Scientist: Let's start with what is being bound. It is BRCA1-associated RING domain protein 1 from the sponge Geodia barretti, possibly only one domain of it. The family is known for partnering BRCA1 in a ubiquitin ligase.
Target: MQCQQWCNTRPALSRLIQLLSCPLCDSLMSDPCVLNNCNHHFCRRCIEWSISEKQASCPICLLPAWAKDVKSDRQIGTVIGCVSSMDSHILQGDDMEVLFLIL
The starting binder is an antibody Fv, numbered sequentially along each chain.
Starting design: VH: QVQLQQSGAELVRPGTSVKISCKASGYTFTTRGMGWVKQRPGHGLEWIGDIYPNNGDTNYNEKFKGKATLTADTSSSTAYMQLSSLTSEDSAVYFCATRVLALSYWGQGTTLTVSS VL: DIQMTQSSSSFSVSLGDRTTITCKASEDIKKEVAWFQQKPGNAPRLLISGNFRRRTGVPSRFSGSGSGKDYTLSITSLQTEDVATYYCQQFYSYPFTFGGGTKLEIK

Predicted structure:
Amino acid sequence: MQCQQWCNTRPALSRLIQLLSCPLCDSLMSDPCVLNNCNHHFCRRCIEWSISEKQASCPICLLPAWAKDVKSDRQIGTVIGCVSSMDSHILQGDDMEVLFLIL
Amino acid sequence: QVQLQQSGAELVRPGTSVKISCKASGYTFTTRGMGWVKQRPGHGLEWIGDIYPNNGDTNYNEKFKGKATLTADTSSSTAYMQLSSLTSEDSAVYFCATRVLALSYWGQGTTLTVSS
Amino acid sequence: DIQMTQSSSSFSVSLGDRTTITCKASEDIKKEVAWFQQKPGNAPRLLISGNFRRRTGVPSRFSGSGSGKDYTLSITSLQTEDVATYYCQQFYSYPFTFGGGTKLEIK
């Protein structure tokens, strides 16, 4: 039974996926970026669209933000990669032992 | 969490105008665009246009210029679409949807019937 | 305007089967394609956004692929709740345009 192996991990992973999701597109961030002044995170494509096309501010906190304030966050990108790999194996009911061998 | 509530069905006569509302909740209204889509049997889905409530910027499909007027009221978090000079070709279901690149959260639809 | 063509208007498929729905753009749309699911009486639901990103909460049996002008929505292990009409849409350039839709039915 899937729950016997992953009962406490599944809800925690789901919350982590939600926290790592872009607030503009509601998907795991692609090419994650941070706004320097407020440290909020978005997909590069989403935040660039928002700043350059609609308003020069953070979509979450409304502090001013310009294209130059958008910085890639490689560490978050790596974390998202790991989380995405775990989701494909763990949340599909795969063996924890197999996941450790792959990672 | 994000919800779009559209105004109710309308039955109207040709030559009149109608204004459909789309009230948003569960997000900061000025941070996402609002798109509008027409659906008729046999015609699929047609993008009418969108509005960005922060500054009122609009983009219209050329087919709907002069037919549709998009506005937004940030104080009530409500977007509007006015359709003018109604004909039977305007009978359809109309949807609002939030837009950041793609259309993401959709309203329930408003059925418009134009009949003599 | 960029035309989006879904060559099949309907399929009949068996539960548990894998199926694909195709969409062809008249120009390169750089993977800026979205896929929507619509059930009768309901609004469309976004499944897949640009660069084939699956929206949070959408089952993993849905996936998108393609490049250039040719795009595919795949559904593995078809479930009864997957019976719907599926639309592609390009959001690469204005005016945004939809494919004609593909209706999935159960055999």
């Amino acid at each position: 039974m899937q729950c016997q192996q992953w009962c406490n991990t599944r809800p925690a992973l789901s919350r982590l996926i939600q926290l790592l999701s872009c607030p503009l597109c509601d998907s795991l961030m692609s090419d994650p970026c941070v706004l320097n002044n407020c440290n909020h995170h978005f997909c590069r494509r989403c935040i660039e669209w928002s700043i350059s096309e609609k308003q020069a501010s953070c979509p979450i906190c409304l502090l001013p933000a310009w294209a130059k304030d958008v910085k890639s966050d490689r560490q978050i990108g790596t974390v998202i990669g790991c989380v995405s790999s775990m989701d494909s194996h763990i949340l599909q009911g795969d063996d924890m032992e197999v996941l450790f061998l792959i990672l | 969490q994000v919800q779009l509530q559209q105004s109710g069905a309308e039955l109207v006569r040709p030559g009149t105008s109608v204004k459909i509302s789309c009230k948003a909740s569960g997000y900061t209204f000025t941070t996402r665009g609002m798109g509008w889509v027409k659906q008729r049997p046999g015609h699929g889905l047609e993008w009418i246009g969108d509005i960005y409530p922060n500054n009122g910027d609009t983009n219209y499909n050329e087919k709907f210029k002069g037919k549709a007027t998009l506005t937004a009221d940030t104080s009530s978090s409500t977007a509007y679409m006015q359709l003018s000079s109604l004909t039977s070709e305007d009978s359809a279901v109309y949807f609002c949807a939030t837009r950041v690149l793609a259309l993401s959260y959709w309203g329930q639809g408003t059925t418009l019937t134009v009949s003599s | 305007d960029i035309q989006m063509t879904q060559s099949s208007s309907s399929f009949s498929v068996s539960l548990g089967d894998r199926t694909t729905i195709t969409c062809k753009a008249s120009e390169d749309i750089k993977k800026e394609v979205a896929w929507f699911q619509q059930k009768p009486g309901n609004a469309p639901r976004l499944l897949i956004s640009g660069n084939f990103r699956r929206r949070t909460g959408v089952p993993s049996r849905f996936s998108g692929s393609g490049s250039g002008k040719d795009y595919t929505l795949s559904i593995t292990s078809l479930q009864t709740e997957d019976v719907a009409t599926y639309y592609c849409q390009q959001f690469y350039s204005y005016p945004f345009t939809f494919g004609g839709g593909t209706k999935l039915e159960i055999k």
How does it sit?

Colleague: Both chains converge on the target loop P23 to S30, with D26 at its centre. Heavy-chain R32 in CDR-H1 forms a salt bridge with D26 and hydrogen-bonds the backbone of P23, while heavy-chain Y105 also hydrogen-bonds D26. In CDR-L2, light-chain R55 pairs with D26, and light-chain T56 hydrogen-bonds S21 and the backbone of D26, its own backbone also bonding to D26's. In CDR-H3, heavy-chain V100 and L101 cover the target's C46 and W49. At the edges, heavy-chain T31 meets P59, heavy-chain Y52 and N54 meet Q55, light-chain E32 pairs with R45, and light-chain R53 rests on S30. Everything here, structures and effects alike, comes from a prediction model; no binding was measured.

Scientist: The first variant is heavy-chain T31→S + heavy-chain G33→A + light-chain R54→L + light-chain R55→K. What does it do?

Colleague: It ranks far lower, so the starting design remains the parent. T31 had touched P59 and R55 had paired with D26, while G33 and R54 had only marginal contact, with W49 and S27. The model settles on no reliable placement for the variant, so there are no new contacts to compare. R54→L does remove a positive charge near an acidic site, which may hurt, but four substitutions came together.

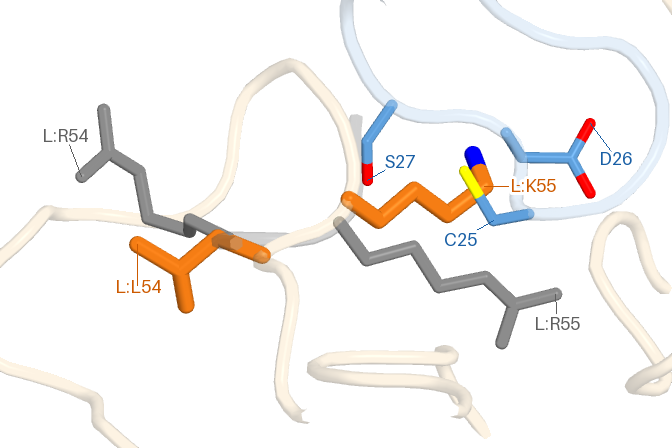
Close-up of light-chain R54→L and R55→K near the target's C25, D26 and S27, with old side chains gray, new ones orange and target residues blue. Only one of the repeated predictions is pictured each time, with dashes for its possible hydrogen bonds; the discussion ignores those that don't recur across predictions.

Scientist: From that same parent, what about heavy-chain Y52→Q + heavy-chain D57→R + heavy-chain L101→E + light-chain T56→V?

Colleague: This is a poorer predicted binder, and the parent stays. Y52 had rested on Q55, L101 on R45, C46 and W49, and D57 had grazed E53. T56 had its hydrogen bonds to S21 and D26. The new placement is too uncertain to read. One plausible cost is that valine's side chain cannot hydrogen-bond as threonine's does, though the other three changes may matter as much.

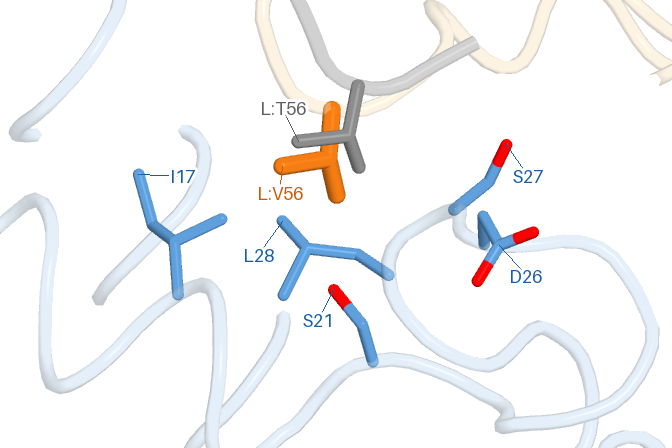
Close-up of light-chain T56→V with the target's I17, S21, D26, S27 and L28.

Scientist: Next, heavy-chain D57→N + light-chain E32→D + light-chain N51→L + light-chain R54→Y?

Colleague: Predicted affinity is essentially unchanged, so the parent is kept. D32 preserves the salt bridge with R45, as its matching charge would suggest. Y54 gains a hydrogen bond and close contact with D26, where R54 had only brushed S27. N57 and L51 make no lasting contact, and their predecessors made little. The whole pose shifts: light-chain R53 leaves S30 to pair with D87, while heavy-chain N54 loses Q55 and L101 loses W49. Gains and losses may roughly cancel.

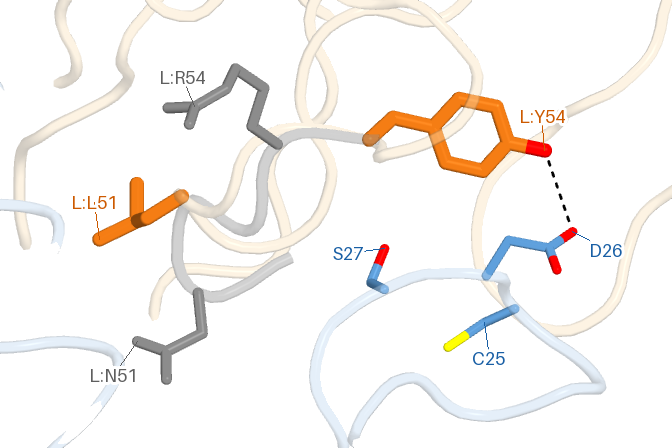
Close-up of light-chain R54→Y and N51→L by the target's C25, D26 and S27, with the old binder laid onto the new pose.

Scientist: Then heavy-chain T28→N + heavy-chain R32→K + heavy-chain V100→F + light-chain R55→K, still on the starting design?

Colleague: The variant ranks higher and becomes the parent, carrying all four substitutions. F100 keeps V100's contacts with L24, C46 and W49 and adds S50, perhaps because the ring is larger. K32 retains the D26 salt bridge and the bond to P23's backbone, and now touches L24. N28 reaches L62, where T28 reached nothing. There are costs: K55 lies against D26 without R55's salt bridge, L101 loses R45 and W49, and Y105 loses its hydrogen bond to D26. No single substitution can claim the gain.

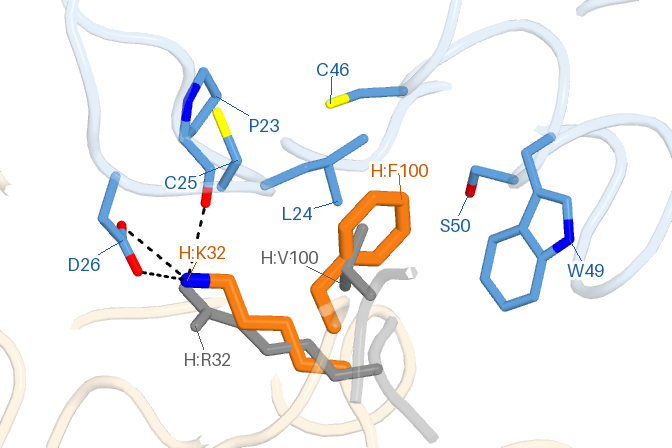
Close-up of heavy-chain V100→F and R32→K with the target's P23, L24, C25, D26, C46, W49 and S50.

Scientist: On this new parent, heavy-chain Y52→E + heavy-chain L101→P + heavy-chain Y105→D + light-chain R53→L?

Colleague: It is much less likely to bind, by the model, and the parent holds. In that parent Y52 lies against K54, Y105 against D26 and R53 against S27, while L101 has no lasting contact. The variant gives no trustworthy pose. Y105→D would set a negative charge near D26, which is probably unfavorable, but the blame can't be divided.

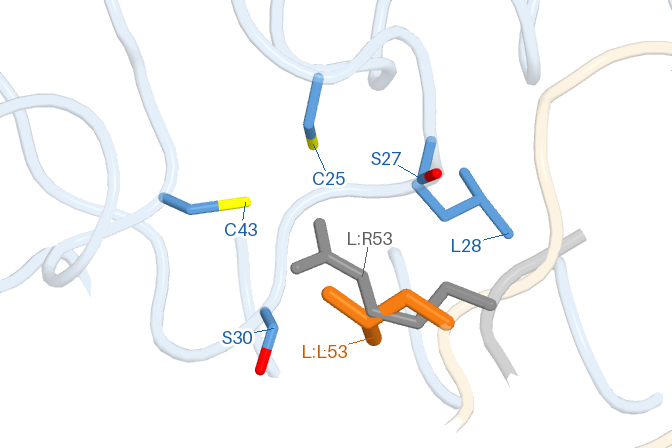
Close-up of light-chain R53→L with the target's C25, S27, L28, S30 and C43.

Scientist: A smaller change to the same parent: heavy-chain K32→N + heavy-chain F100→L?

Colleague: Even these two are expected to reduce affinity greatly, so the parent stays. K32 had bonded to P23's backbone, touched L24 and paired with D26; F100 had covered L24, C46, W49 and S50. The model cannot place the replacements with confidence. Asparagine has no charge to offer D26, and leucine has no aromatic ring; either loss could contribute.

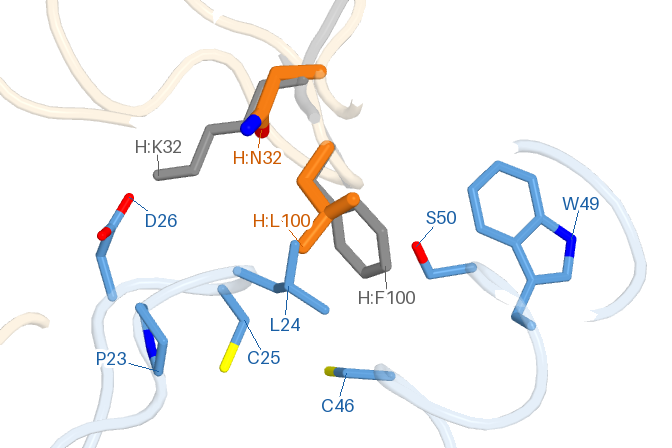
Close-up of heavy-chain F100→L and K32→N, the variant laid onto the earlier design's pose, with the target's P23, L24, C25, D26, C46, W49 and S50.

Scientist: And heavy-chain K32→N + heavy-chain F100→I + heavy-chain Y105→R + light-chain T56→H?

Colleague: Another large drop in rank; the parent is unchanged. The same K32 and F100 contacts are at stake, plus Y105's with D26. T56 touches I17, Q18 and S21 and holds its hydrogen bonds to S21 and D26. None can be followed into the variant, whose pose is unreliable. Losing K32's charge beside D26 again seems a likely cost, but it isn't isolated.

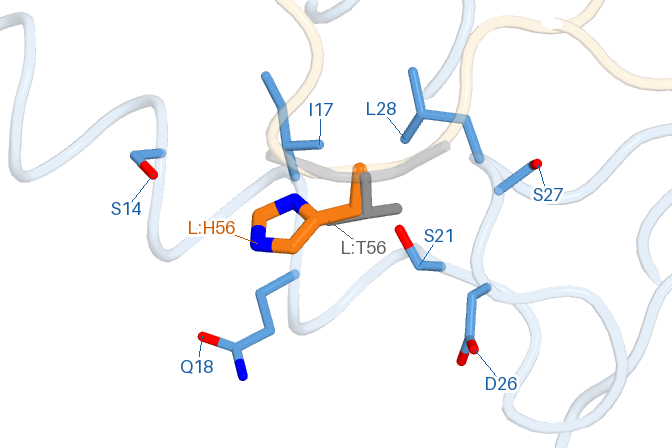
Close-up of light-chain T56→H with the target's S14, I17, Q18, S21, D26, S27 and L28.

Scientist: What if the ring at position 100 is kept: heavy-chain Y52→D + heavy-chain F100→Y + heavy-chain L101→I + heavy-chain Y105→K?

Colleague: Predicted affinity decreases sharply, and the parent survives. F100 had its contacts with L24, C46, W49 and S50, Y52 met K54, Y105 met D26, and L101 met nothing steadily. No dependable pose replaces them. Tyrosine's added hydroxyl may sit poorly where phenylalanine's plain ring fitted, but that is a guess among four changes.

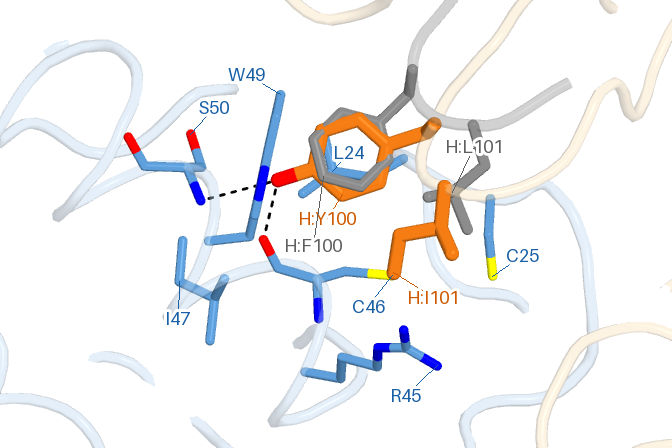
Close-up of heavy-chain F100→Y and L101→I with the target's L24, C25, R45, C46, I47, W49 and S50.

Scientist: Just two now, on that parent: heavy-chain Y52→L + light-chain T56→V?

Colleague: It ranks far lower, and the parent stays, but here the contacts are readable. L52 only grazes K54, where Y52 had rested firmly. V56 keeps the backbone pairing with D26 and touches Q18 and S27, yet loses the side-chain hydrogen bonds to S21 and D26. Heavy-chain N28 also lets go of L62. Valine's nonpolar side chain accounts for the missing hydrogen bonds; how much each substitution costs overall is unclear.

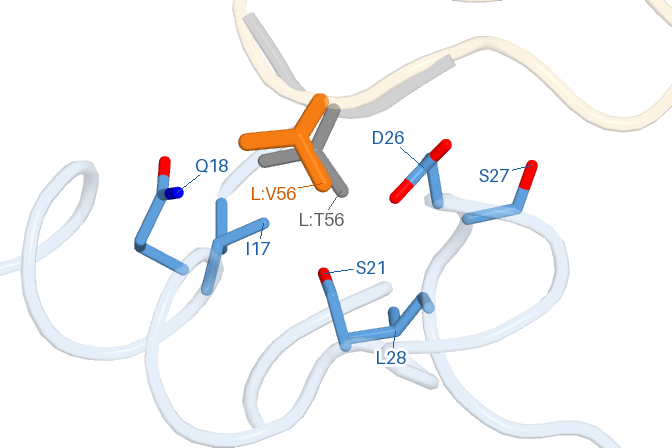
Close-up of light-chain T56→V with the target's I17, Q18, S21, D26, S27 and L28.

Scientist: Heavy-chain N28→E + heavy-chain Y52→K + heavy-chain L101→P + light-chain R53→H?

Colleague: A far poorer predicted binder, leaving the parent in place. N28 had touched L62, Y52 had met K54 and R53 had met S27; L101 had no steady partner. The model offers no firm new arrangement. Y52→K would bring one lysine towards another, K54, and like charges repel, though this may be only part of the story.

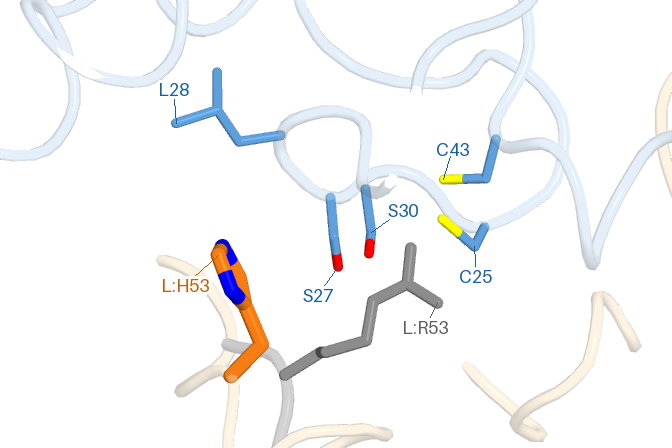
Close-up of light-chain R53→H with the target's C25, S27, L28, S30 and C43.

Scientist: Heavy-chain T31→S + heavy-chain Y52→E, again on that parent?

Colleague: Predicted affinity increases, and this variant is the new parent. S31 still rests on P59, just as T31 did. E52 exchanges Y52's contact with K54 for a salt bridge to it, and opposite charges are a sensible reason for the gain. Both substitutions appeared earlier in variants that fell, which shows how company can obscure a substitution's effect.

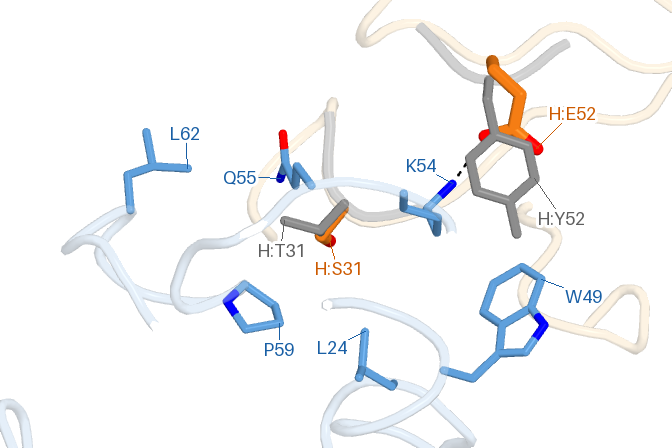
Close-up of heavy-chain T31→S and Y52→E with the target's L24, W49, K54, Q55, P59 and L62.

Scientist: Building on that, heavy-chain S31→W + heavy-chain K32→Y + light-chain R54→N + light-chain T56→I?

Colleague: The model expects a severe loss of affinity, so the parent remains. S31 had met P59, and K32 had bonded to the backbones of P23 and L24 and paired with D26. R54's backbone had bonded to S27, and T56 had its bonds to S21 and D26. The variant's placement is not credible enough to compare. K32→Y gives up the charge facing D26, a probable cost, with three others alongside.

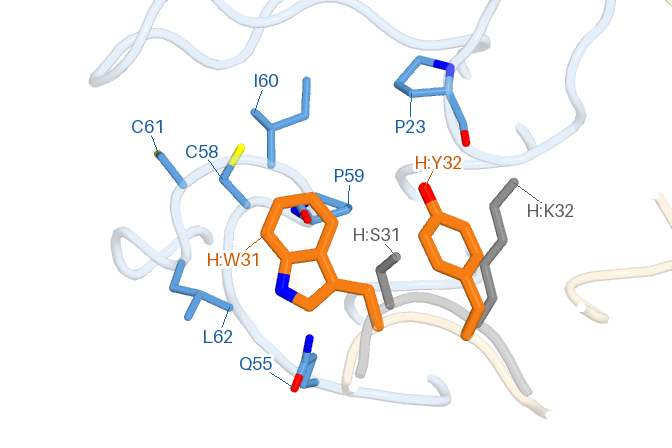
Close-up of heavy-chain K32→Y and S31→W, the variant laid onto the earlier design's pose, with the target's P23, Q55, C58, P59, I60, C61 and L62.

Scientist: Light-chain T56→F + light-chain Y94→P?

Colleague: This ranks higher and becomes the parent. F56 touches Q18, S21 and now D26, and keeps the backbone pairing with D26, although T56's side-chain hydrogen bonds are gone. The broad aromatic ring may repay that loss in a way valine did not. Position 94 has no steady target contact before or after, so the contacts don't reveal what proline contributes.

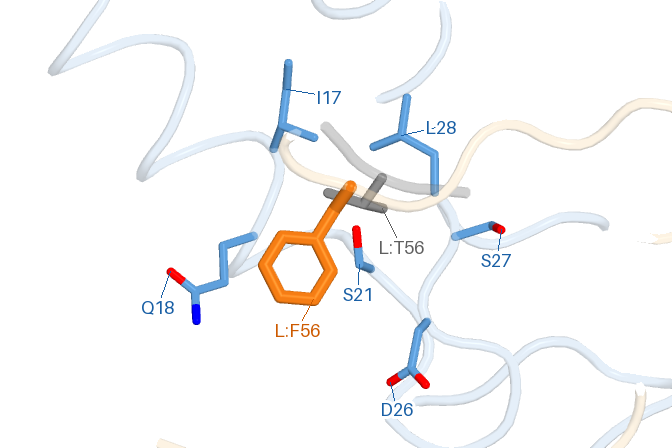
Close-up of light-chain T56→F with the target's I17, Q18, S21, D26, S27 and L28.

Scientist: Two conservative ones on this parent: heavy-chain T30→S + heavy-chain K32→R?

Colleague: Mild as they look, they rank far lower, and the parent stands. T30 had only light contact with K54, Q55 and L62; K32 had its bonds to P23 and L24 and its salt bridge with D26. The new pose is not dependable. Arginine keeps the charge and served in the starting design, so charge alone doesn't explain this. Its bulkier head group may fit less well now, but T30→S can't be excluded.

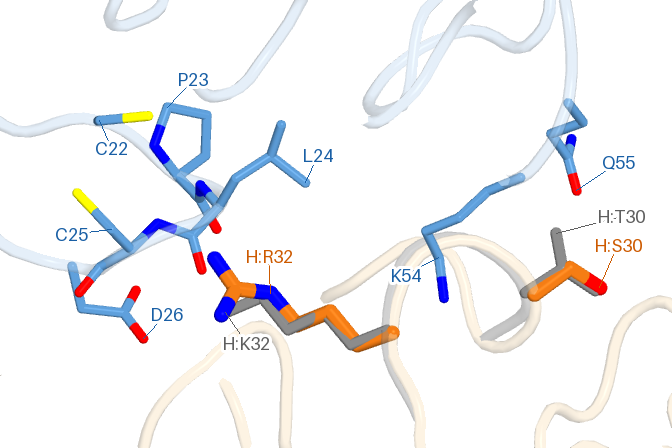
Close-up of heavy-chain K32→R and T30→S, the variant laid onto the earlier design's pose, with the target's C22, P23, L24, C25, D26, K54 and Q55.

Scientist: And heavy-chain G33→A + heavy-chain L101→F + light-chain K31→S + light-chain F91→H?

Colleague: It is a better predicted binder and replaces the parent. F101 rests on R45 and W49, where L101 had no steady contact, plausibly because its aromatic side chain is larger. Light-chain E32 regains its salt bridge with R45, while heavy-chain N28 loses L62. A33 still only skims K54, and light-chain positions 31 and 91 touch nothing steadily before or after, so their share is unknown.

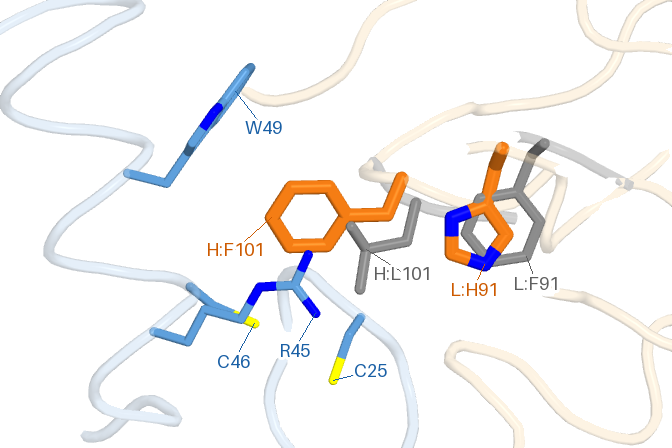
Close-up of heavy-chain L101→F and light-chain F91→H with the target's C25, R45, C46 and W49.

Scientist: So where does that leave us?

Colleague: That last variant is the best overall, predicted to rank far above the starting design, with a confidently modelled interface.
Final design: VH: QVQLQQSGAELVRPGTSVKISCKASGYNFTSKAMGWVKQRPGHGLEWIGDIEPNNGDTNYNEKFKGKATLTADTSSSTAYMQLSSLTSEDSAVYFCATRFFALSYWGQGTTLTVSS VL: DIQMTQSSSSFSVSLGDRTTITCKASEDIKSEVAWFQQKPGNAPRLLISGNFRRKFGVPSRFSGSGSGKDYTLSITSLQTEDVATYYCQQHYSPPFTFGGGTKLEIK

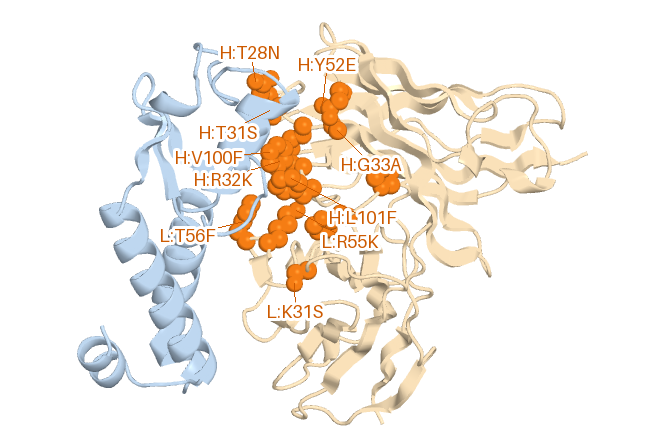
The whole final complex, target pale blue and binder pale orange, with side chains that differ from the start as orange spheres.

Scientist: What does this target want from a binder?

Colleague: The predictions favor positive charge around D26: heavy-chain K32 above all, with light-chain K55 close by. Asparagine, tyrosine and even a return to arginine at 32 all came in variants that fell. Heavy-chain Y105 also belongs beside D26; aspartate, arginine and lysine there fared badly, always in company.

Over L24, C46 and W49 they favor aromatic rings, heavy-chain F100 with F101 beside it. Leucine, isoleucine and tyrosine at 100 appeared only in losing variants, as did proline, glutamate and isoleucine at 101. Light-chain 56 suits phenylalanine against Q18, S21 and D26; valine, histidine and isoleucine did not prosper there.

At the rim, acids suit the target's bases: heavy-chain E52 for K54, light-chain E32 for R45. Keep heavy-chain 31 small beside P59, and keep light-chain R53 and R54 near S27, where R54 also reaches D87 in the final model. Avoid putting lysine opposite K54 or an acid opposite D26. Most substitutions were tested in groups, so these are leanings, not proven rules.